# Nanobody edits against a DUF4326 domain-containing protein

The target is a DUF4326 domain-containing protein.

Target sequence: MKIMSLGDDTNALLGVSARPIIIVNKHHGKSGEYIGRGSPLGNPFVIGKHGTREQVIAKYKVWLQEQIDKGNPVVLDELNRLGNKAIDEKGLALQCFCYPKPCHGEVIKEKLVKAMYNYFVENLKG

Starting nanobody, numbered sequentially along the chain: QVQLVETGGGLVQPGGSLRLSCTASGYDFRLRNMNWVRQAPGKGLEWLSGIKGNGGKTYYVDSVKGRFTISRDNAKNTLYLQMNSLQPDDTAVYFCARGDFLFTGRITLGYWGQGTQVTVSS

Computed backbone of the complex, before any changes:
């Protein structure tokens, strides 16, 4: 659906743009919210074992949506925490081990950005 | 740190009016739905009213419609509840509460003030 009306959605887009979600690498000494193995949003799929990097990320995307649809409280509580942190602190760093190579962090980022946009449409529409 | 502080409670006679205020700090006030909730003696929490971050839409429980008005001043980071035609069963501690984002699209009340006492007694 094309929802980009200049009047209604501009404030939501500005709200999201003011709250960048970035991915940082723990091995580079960058601090952030840990999303690697052992965390609630850790990727259960292993590159090589479960496919190529691209295939593993695609599997993660399906898996994460399934956890959201099932109402998995461990996953939802963490997504809620991260989204509210991004709103309150005007941004969010997601810490993984893979950046600058693509990883499951890109999937998490996409989900959070979309959810923030929908939140701002609901709450800031002028 | 998110902080919400309610003021304006007190003792009032039946039929009287009070205006409650809630001053917010530690977050961008205009981005959040805000709510009023009360707890009468010996009873559970009762949600009363909510207002969107931009002030464009308000919501009320049926028992207070027409008597209570929620409003906000985003320039002052302040939420208000104007309460008219107060009756003894409006006696309660009144809390303001911030609506937090839920990923599923629903809102939860994640931060609360300490409350202000309203007593309606002849």
């Amino acid at each position: 659906m094309k929802i980009m009306s200049l009047g209604d959605d501009t404030n939501a887009l500005l709200g999201v743009s003011a709250r960048p979600i970035i991915i940082v690498n723990k091995h580079h000494g960058k601090s952030g919210e840990y999303i690697g193995r052992g965390s609630p949003l850790g990727n259960p799929f292993v590159i090589g074992k479960h496919g190529t990097r691209e295939q593993v990320i695609a599997k993660y995307k399906v898996w994460l949506q399934e956890q959201i649809d099932k109402g998995n409280p461990v996953v939802l509580d963490e997504l809620n925490r991260l989204g509210n942190k991004a709103i309150d602190e005007k941004g969010l760093a997601l810490q993984c081990f893979c950046y600058p190579k693509p990883c499951h962090g890109e999937v998490i980022k996409e989900k959070l950005v979309k959810a923030m946009y929908n939140y701002f449409v609901e709450n800031l529409k002028g | 740190q998110v902080q919400l502080v309610e003021t304006g409670g007190g003792l009032v006679q039946p039929g009287g009016s009070l205006r409650l205020s809630c001053t917010a700090s530690g977050y961008d006030f205009r981005l959040r739905n805000m709510n009023w909730v009360r707890q009468a003696p010996g009873k559970g929490l009762e949600w009363l009213s909510g207002i969107k971050g931009n002030g464009g839409k308000t919501y009320y429980v049926d028992s207070v419609k027409g008597r209570f008005t929620i409003s906000r001043d985003n320039a002052k980071n302040t939420l208000y509840l104007q309460m008219n035609s107060l009756q003894p069963d409006d006696t309660a501690v009144y809390f303001c509460a911030r609506g937090d984002f839920l990923f599923t699209g629903r809102i939860t009340l994640g931060y609360w003030g300490q409350g202000t006492q309203v007593t309606v007694s002849s």

All structures and outcomes here are computed predictions rather than measurements, and real binding may differ.

## Trial 1: G53->A

If the G53->A variant were built, would it beat the starting design at binding the target? Probably not; they are predicted to be about even.

In the binder's CDR2, G53 only grazes target N123, whereas alanine rests its methyl group against it. That closer contact brings no clear advantage, and the edit is not kept.

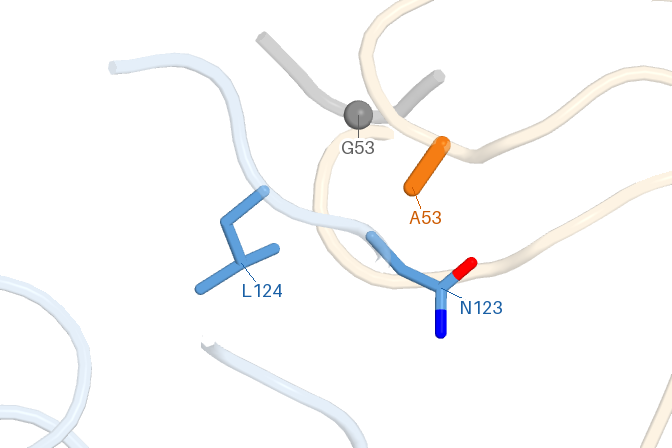
G53->A near target N123 and L124, with the old side chain gray, the new one orange and target residues blue. These views use one predicted model apiece and draw its polar contacts as dashes; the description keeps to bonds found in a majority of the models.

## Trial 2: N54->E

Can the N54->E variant out-bind the starting design? No, the prediction is a tie.

Asparagine and glutamate at this CDR2 position both lie against target L124. The added negative charge gains no salt bridge, which may be why little changes. The starting design stays.

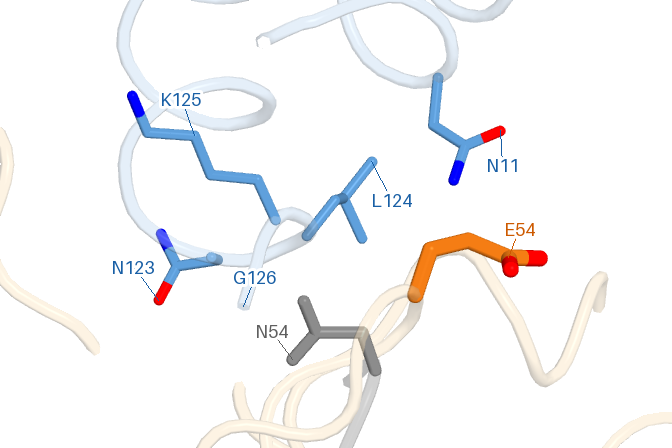
N54->E with target N11 and N123 through G126.

## Trial 3: F103->R

Suppose F103->R is introduced. What happens to binding? It is expected to stay about the same.

In CDR3, F103 nestles among target I68, L79, K111, L112 and A115. Arginine gives up this mostly hydrophobic patch for a salt bridge with target E122, while binder R32 gains a hydrogen bond to target Y119. The gains may offset the losses, and the edit is not kept.

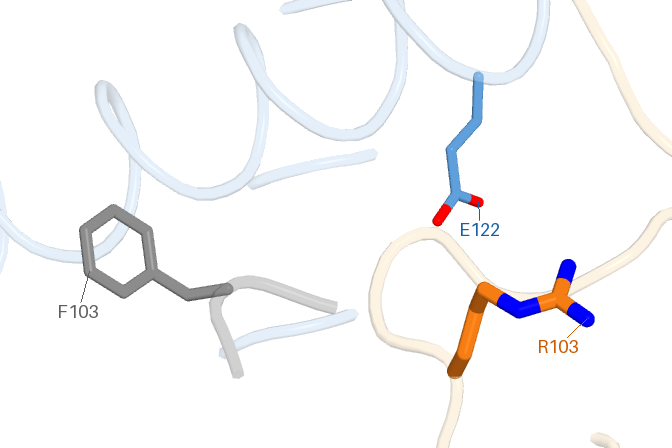
F103->R with target E122, the old binder laid onto the new pose.

## Trial 4: K52->N

How does K52->N affect the binder's recognition of the target? Predicted recognition improves greatly.

In CDR2, K52 leans on target E122 and hydrogen-bonds to its backbone. Asparagine keeps the bond with a shorter, neutral side chain. Binder Y59 gains a hydrogen bond to target E122, and binder R32 replaces the L31 backbone as a partner of target Y119. The smaller residue may let the surrounding loops settle more favorably. This variant becomes the best design so far.

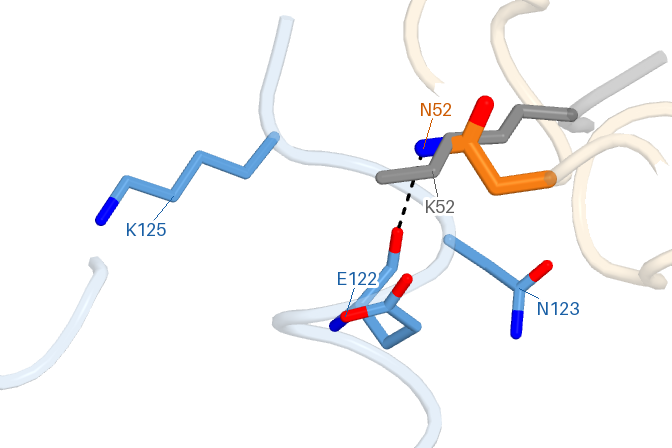
K52->N with target E122, N123 and K125.

## Trial 5: R98->Y

True or false: the R98->Y variant would bind better than the best design so far. False, it is predicted to do far worse.

R98, at the base of CDR3, forms a salt bridge with target D88. Tyrosine cannot supply the positive charge, and the variant has no reliable placement on the target. The charge pair probably helps anchor the binder, and R98 stays.

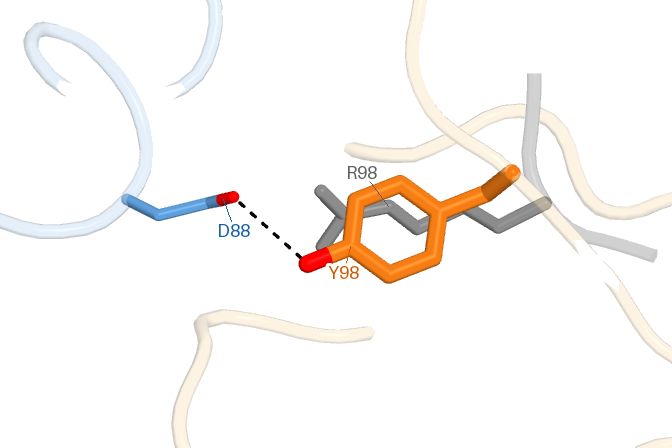
R98->Y with target D88.

## Trial 6: N54->G

Assuming the N54->G variant were built, would it beat the best design so far? Most likely, yes; predicted binding improves.

Binder N54 now touches target L124 and hydrogen-bonds to the backbone of L124 and K125. Glycine keeps only the backbone-to-backbone bond with target N123. Lost contacts do not explain a gain, though glycine may relieve strain in the CDR2 turn. N54->G is carried forward with K52->N.

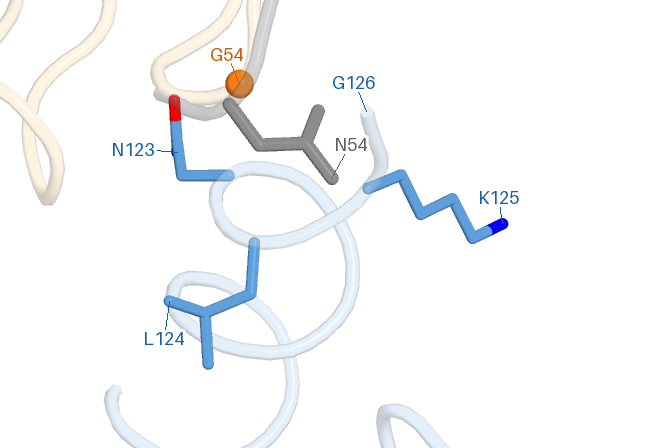
N54->G with target N123, L124, K125 and G126.

## Trial 7: G99->V

Can the G99->V variant out-bind the best design so far? No, it is expected to fall far short.

The backbone of G99 in CDR3 hydrogen-bonds to target Y119. Valine makes no consistent target contact, and binder R32 and N33 also lose their bonds to Y119. A branched side chain probably disturbs the close fit around that tyrosine. The edit is dropped.

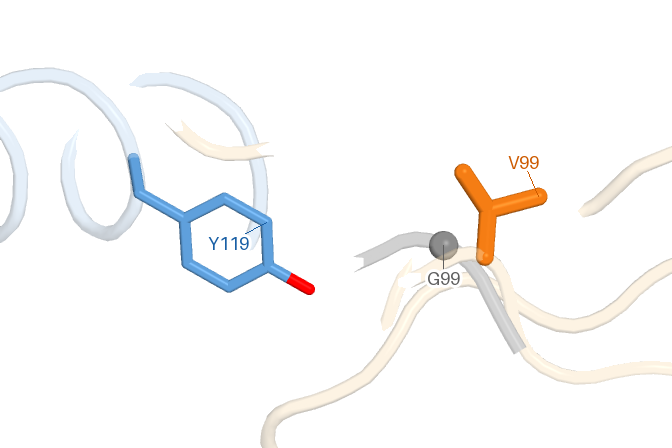
G99->V with target Y119.

## Trial 8: F103->L

What happens to binding if F103->L is introduced? Predicted binding decreases.

Leucine keeps binder F103's contacts with target I68, L79 and A115 and its backbone bond to N80, but no longer reaches L76, K111 or L112. It seems to fill the patch less completely, and F103 stays. Still, arginine ties in the starting design by making different contacts, so the ring is not the only workable option.

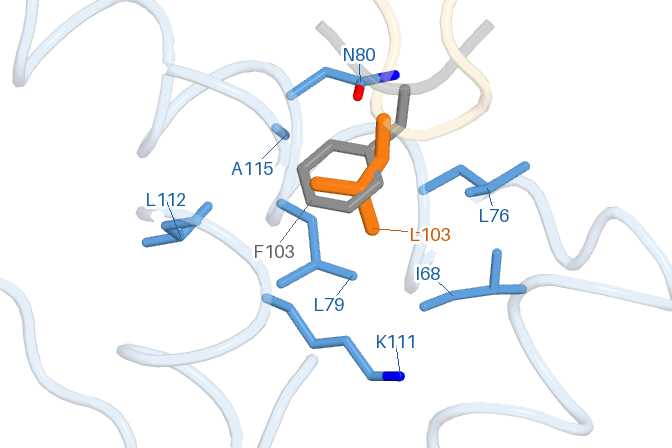
F103->L among target I68, L76, L79, N80, K111, L112 and A115.

## Trial 9: R32->Y

What does R32->Y do to recognition of the target? Modelled recognition suffers badly.

In CDR1, R32 forms a salt bridge with target D88, hydrogen-bonds to N84 and Y119, and lies along I87. Tyrosine still touches I87 and hydrogen-bonds to D88, but loses the charge pair and the links to N84 and Y119. Arginine's charged, many-donor tip appears better suited to this polar cluster, and it is retained.

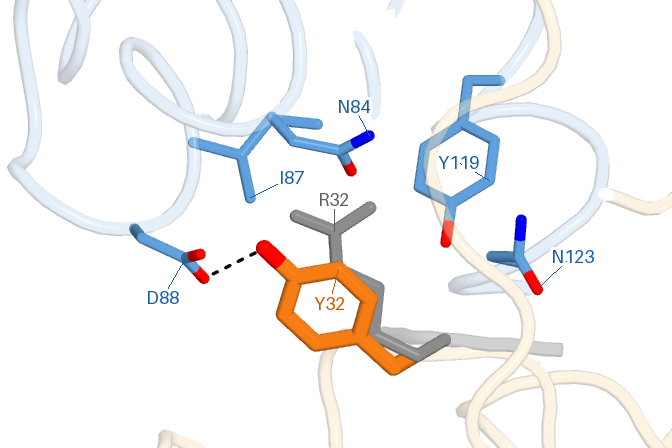
R32->Y with target N84, I87, D88, Y119 and N123.

## Trial 10: R106->Y

True or false: the R106->Y variant would outperform the best design so far. False, its computed binding is much weaker.

R106 in CDR3 stretches over target P73 and L76 and forms a salt bridge with D77. Tyrosine finds no lasting partner, and binder R32 also loses its hold on target Y119. Removing the charge pair may unsettle more than the immediate neighborhood. R106 stays.

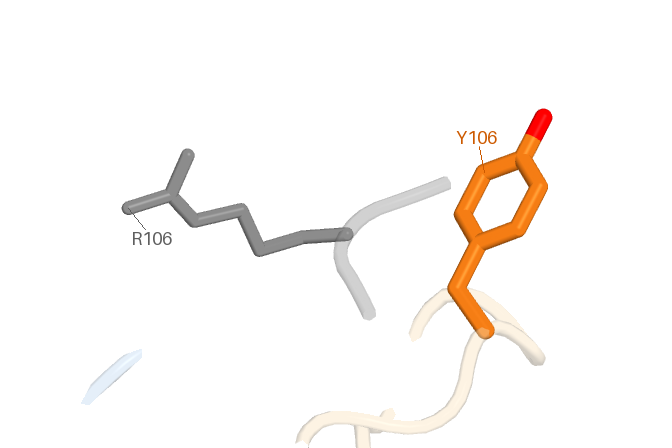
R106->Y, with the old binder laid onto the new pose and no target residue close enough to draw.

## Trial 11: G99->S

If the G99->S variant were built, would it bind better than the best design so far? Probably not; it is predicted to fall far short.

Serine only brushes target Y119, losing the backbone hydrogen bond that binder G99 makes. Binder N33 also loses its bonds to target Y119 and N123. Since serine and valine both fare poorly, the position seems to need glycine's tiny size or backbone freedom. G99 stays.

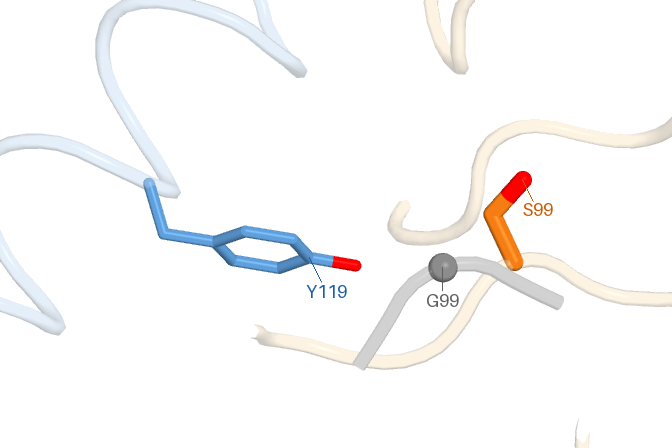
G99->S with target Y119.

## Trial 12: D100->Q

Can the D100->Q variant out-bind the best design so far? No, it falls short in the prediction.

Like D100, glutamine in CDR3 sits against target N84 and bonds to it through the backbone, so the local contacts do not explain the decline. Further along the loop, F103 and R106 lose touch with target L76, suggesting a subtle change in shape. The edit is dropped.

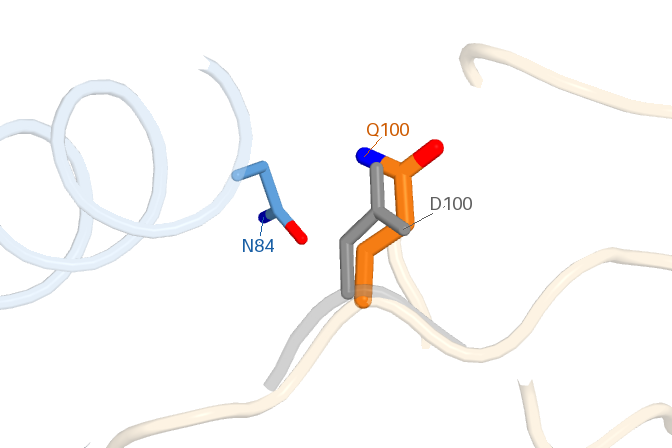
D100->Q with target N84.

## Trial 13: G53->L

Suppose G53->L is introduced. What happens to binding? It is expected to decrease sharply.

The backbone of binder G53 now hydrogen-bonds to target N123. With leucine, no dependable bound arrangement emerges. Alanine is tolerated in the starting design, where those bonds are absent, but a bulkier residue probably cannot fit the closer approach. G53 stays.

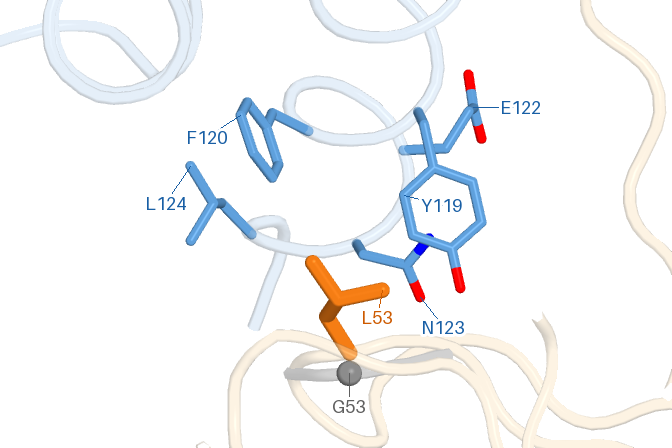
G53->L laid onto the earlier design's pose, with target Y119, F120, E122, N123 and L124.

## Trial 14: L102->Y

How does L102->Y change the binder's recognition of the target? Predicted recognition suffers.

L102 in CDR3 now fits among target G83, I87, A115, M116 and Y119, with its backbone bonded to N80. Tyrosine leaves this site and merely skims N80, while binder F101 moves against G83. The largely nonpolar space between the helices appears to suit leucine better than a longer, hydroxyl-tipped ring. L102 is retained.

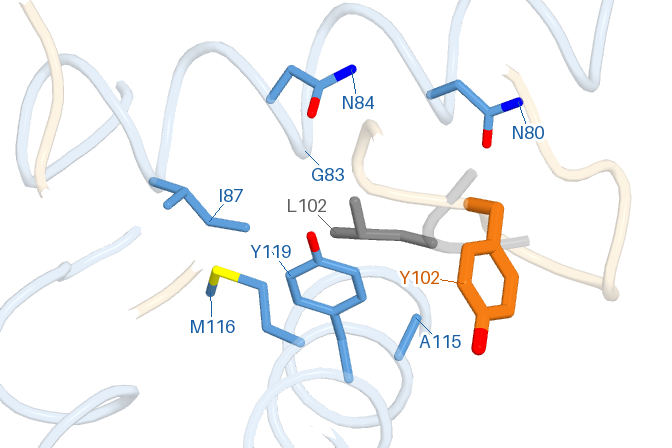
L102->Y with target N80, G83, N84, I87, A115, M116 and Y119.

## Trial 15: D100->L

True or false: the D100->L variant would bind better than the best design so far. False, it is expected to underperform.

Leucine still touches target N84 but loses the backbone hydrogen bond that binder D100 makes to it. Glutamine keeps that bond and also does worse, so its loss cannot be the whole explanation. Aspartate may help shape CDR3, and it stays.

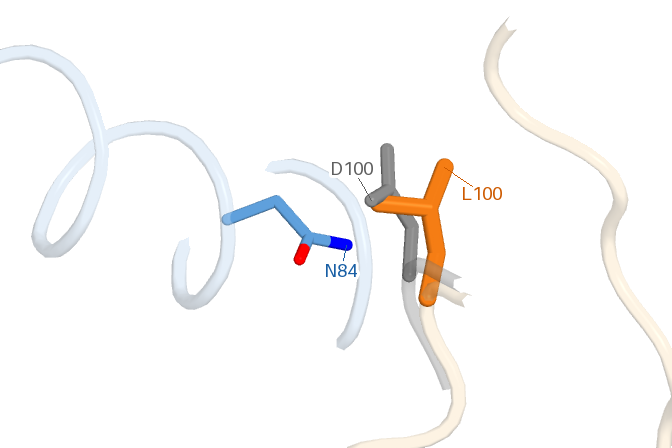
D100->L with target N84.

## Trial 16: G53->Y

Assuming the G53->Y variant were built, would it beat the best design so far? Probably not; its predicted binding is far weaker.

Binder G53's backbone bonds to target N123 vanish and the binder shifts, with tyrosine reaching target D9, A12 and F120. Binder R32 and N33 lose their bonds to target Y119. As with leucine, bulk seems to disrupt the fit, and the new contacts do not compensate. The edit is dropped.

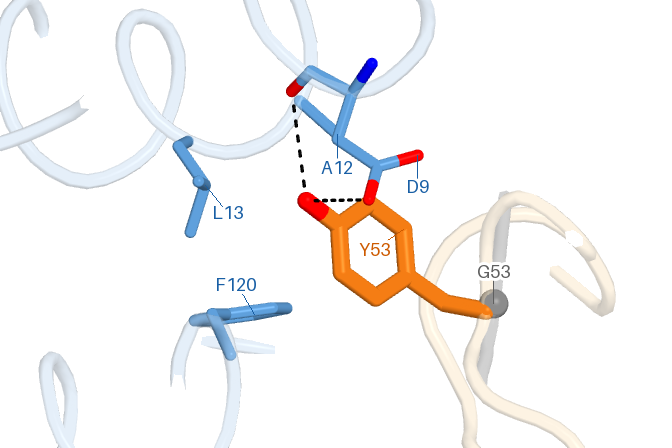
G53->Y with target D9, A12, L13 and F120, the old binder laid onto the new pose.

## Trial 17: F101->G

Can the F101->G variant out-bind the best design so far? Yes, it is predicted to.

Binder F101 makes only glancing contact with target N80 and Y119 in this design, and glycine does the same. Binder N33 loses a bond to target Y119, and binder R106 loses contact with target P73 and L76, so contacts do not explain the gain. Shedding a little-used ring may let CDR3 relax. The edit is carried forward.

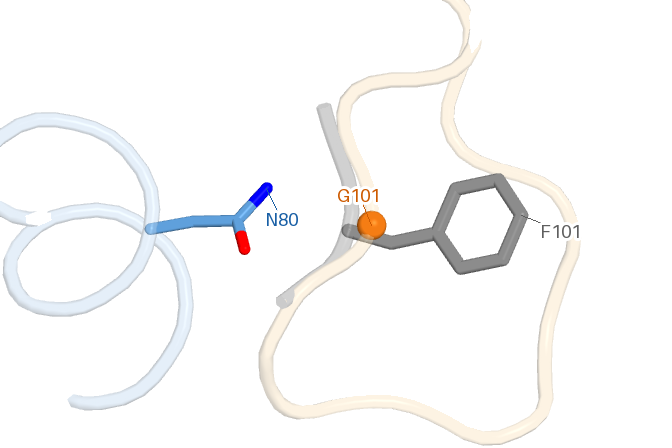
F101->G with target N80.

## Trial 18: R98->Y

With G101 now in the binder, what happens to binding if R98->Y is introduced? Predicted binding decreases steeply.

As in trial 5, tyrosine removes the charge that pairs with target D88, and the binder's position becomes uncertain. The same result in both backgrounds supports an anchoring role for R98, which stays.

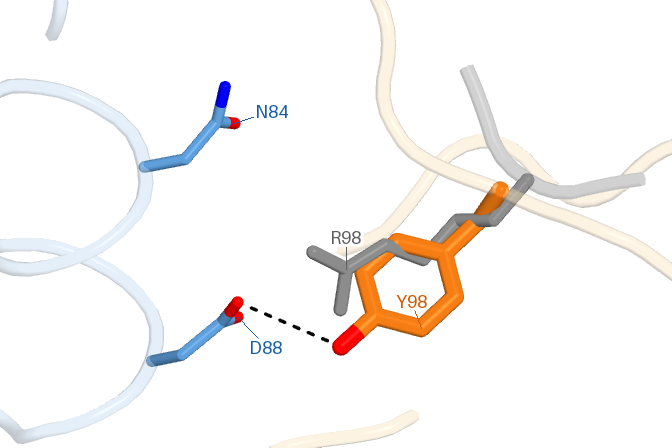
R98->Y with target N84 and D88.

## The resulting design

The best design overall combines K52->N, N54->G and F101->G. It is predicted to bind far better than the start, with a confidently modelled interface.

Final sequence: QVQLVETGGGLVQPGGSLRLSCTASGYDFRLRNMNWVRQAPGKGLEWLSGINGGGGKTYYVDSVKGRFTISRDNAKNTLYLQMNSLQPDDTAVYFCARGDGLFTGRITLGYWGQGTQVTVSS

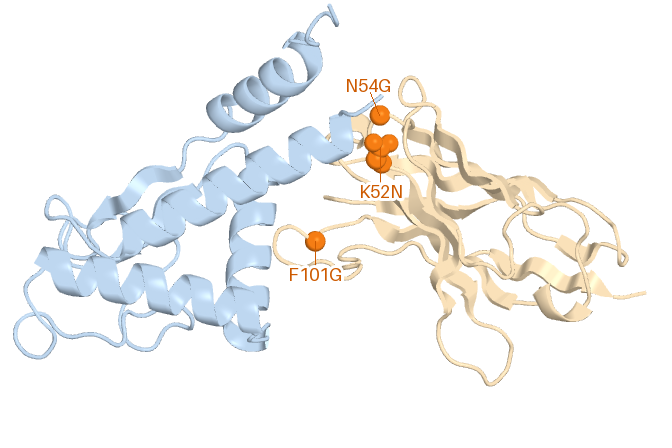
The whole final complex, with the target pale blue, the binder pale orange and side chains that differ from the start as orange spheres.

## What this target wants from a binder

The predictions favor hydrophobic side chains against the target's helices, supported by charge pairs. Binder L102 and F103 cover the surface around target L79, I87, L112 and A115, while binder R32 and R98 pair with target D88. Arginine is also preferred to tyrosine at binder position 106, although its salt bridge with target D77 is not among the final contacts.

Elsewhere in the binder, they favor small residues: asparagine at 52, glycines at 53 and 54 beside target N123, glycine at 99 beside target Y119, aspartate at 100 beside target N84, and glycine at 101. Much of this contact runs through backbone hydrogen bonds.

The predictions argue against bulk at binder position 53, even a small side chain at 99, glutamine or leucine at 100, leucine at 103, and tyrosine at 32, 98, 102 or 106.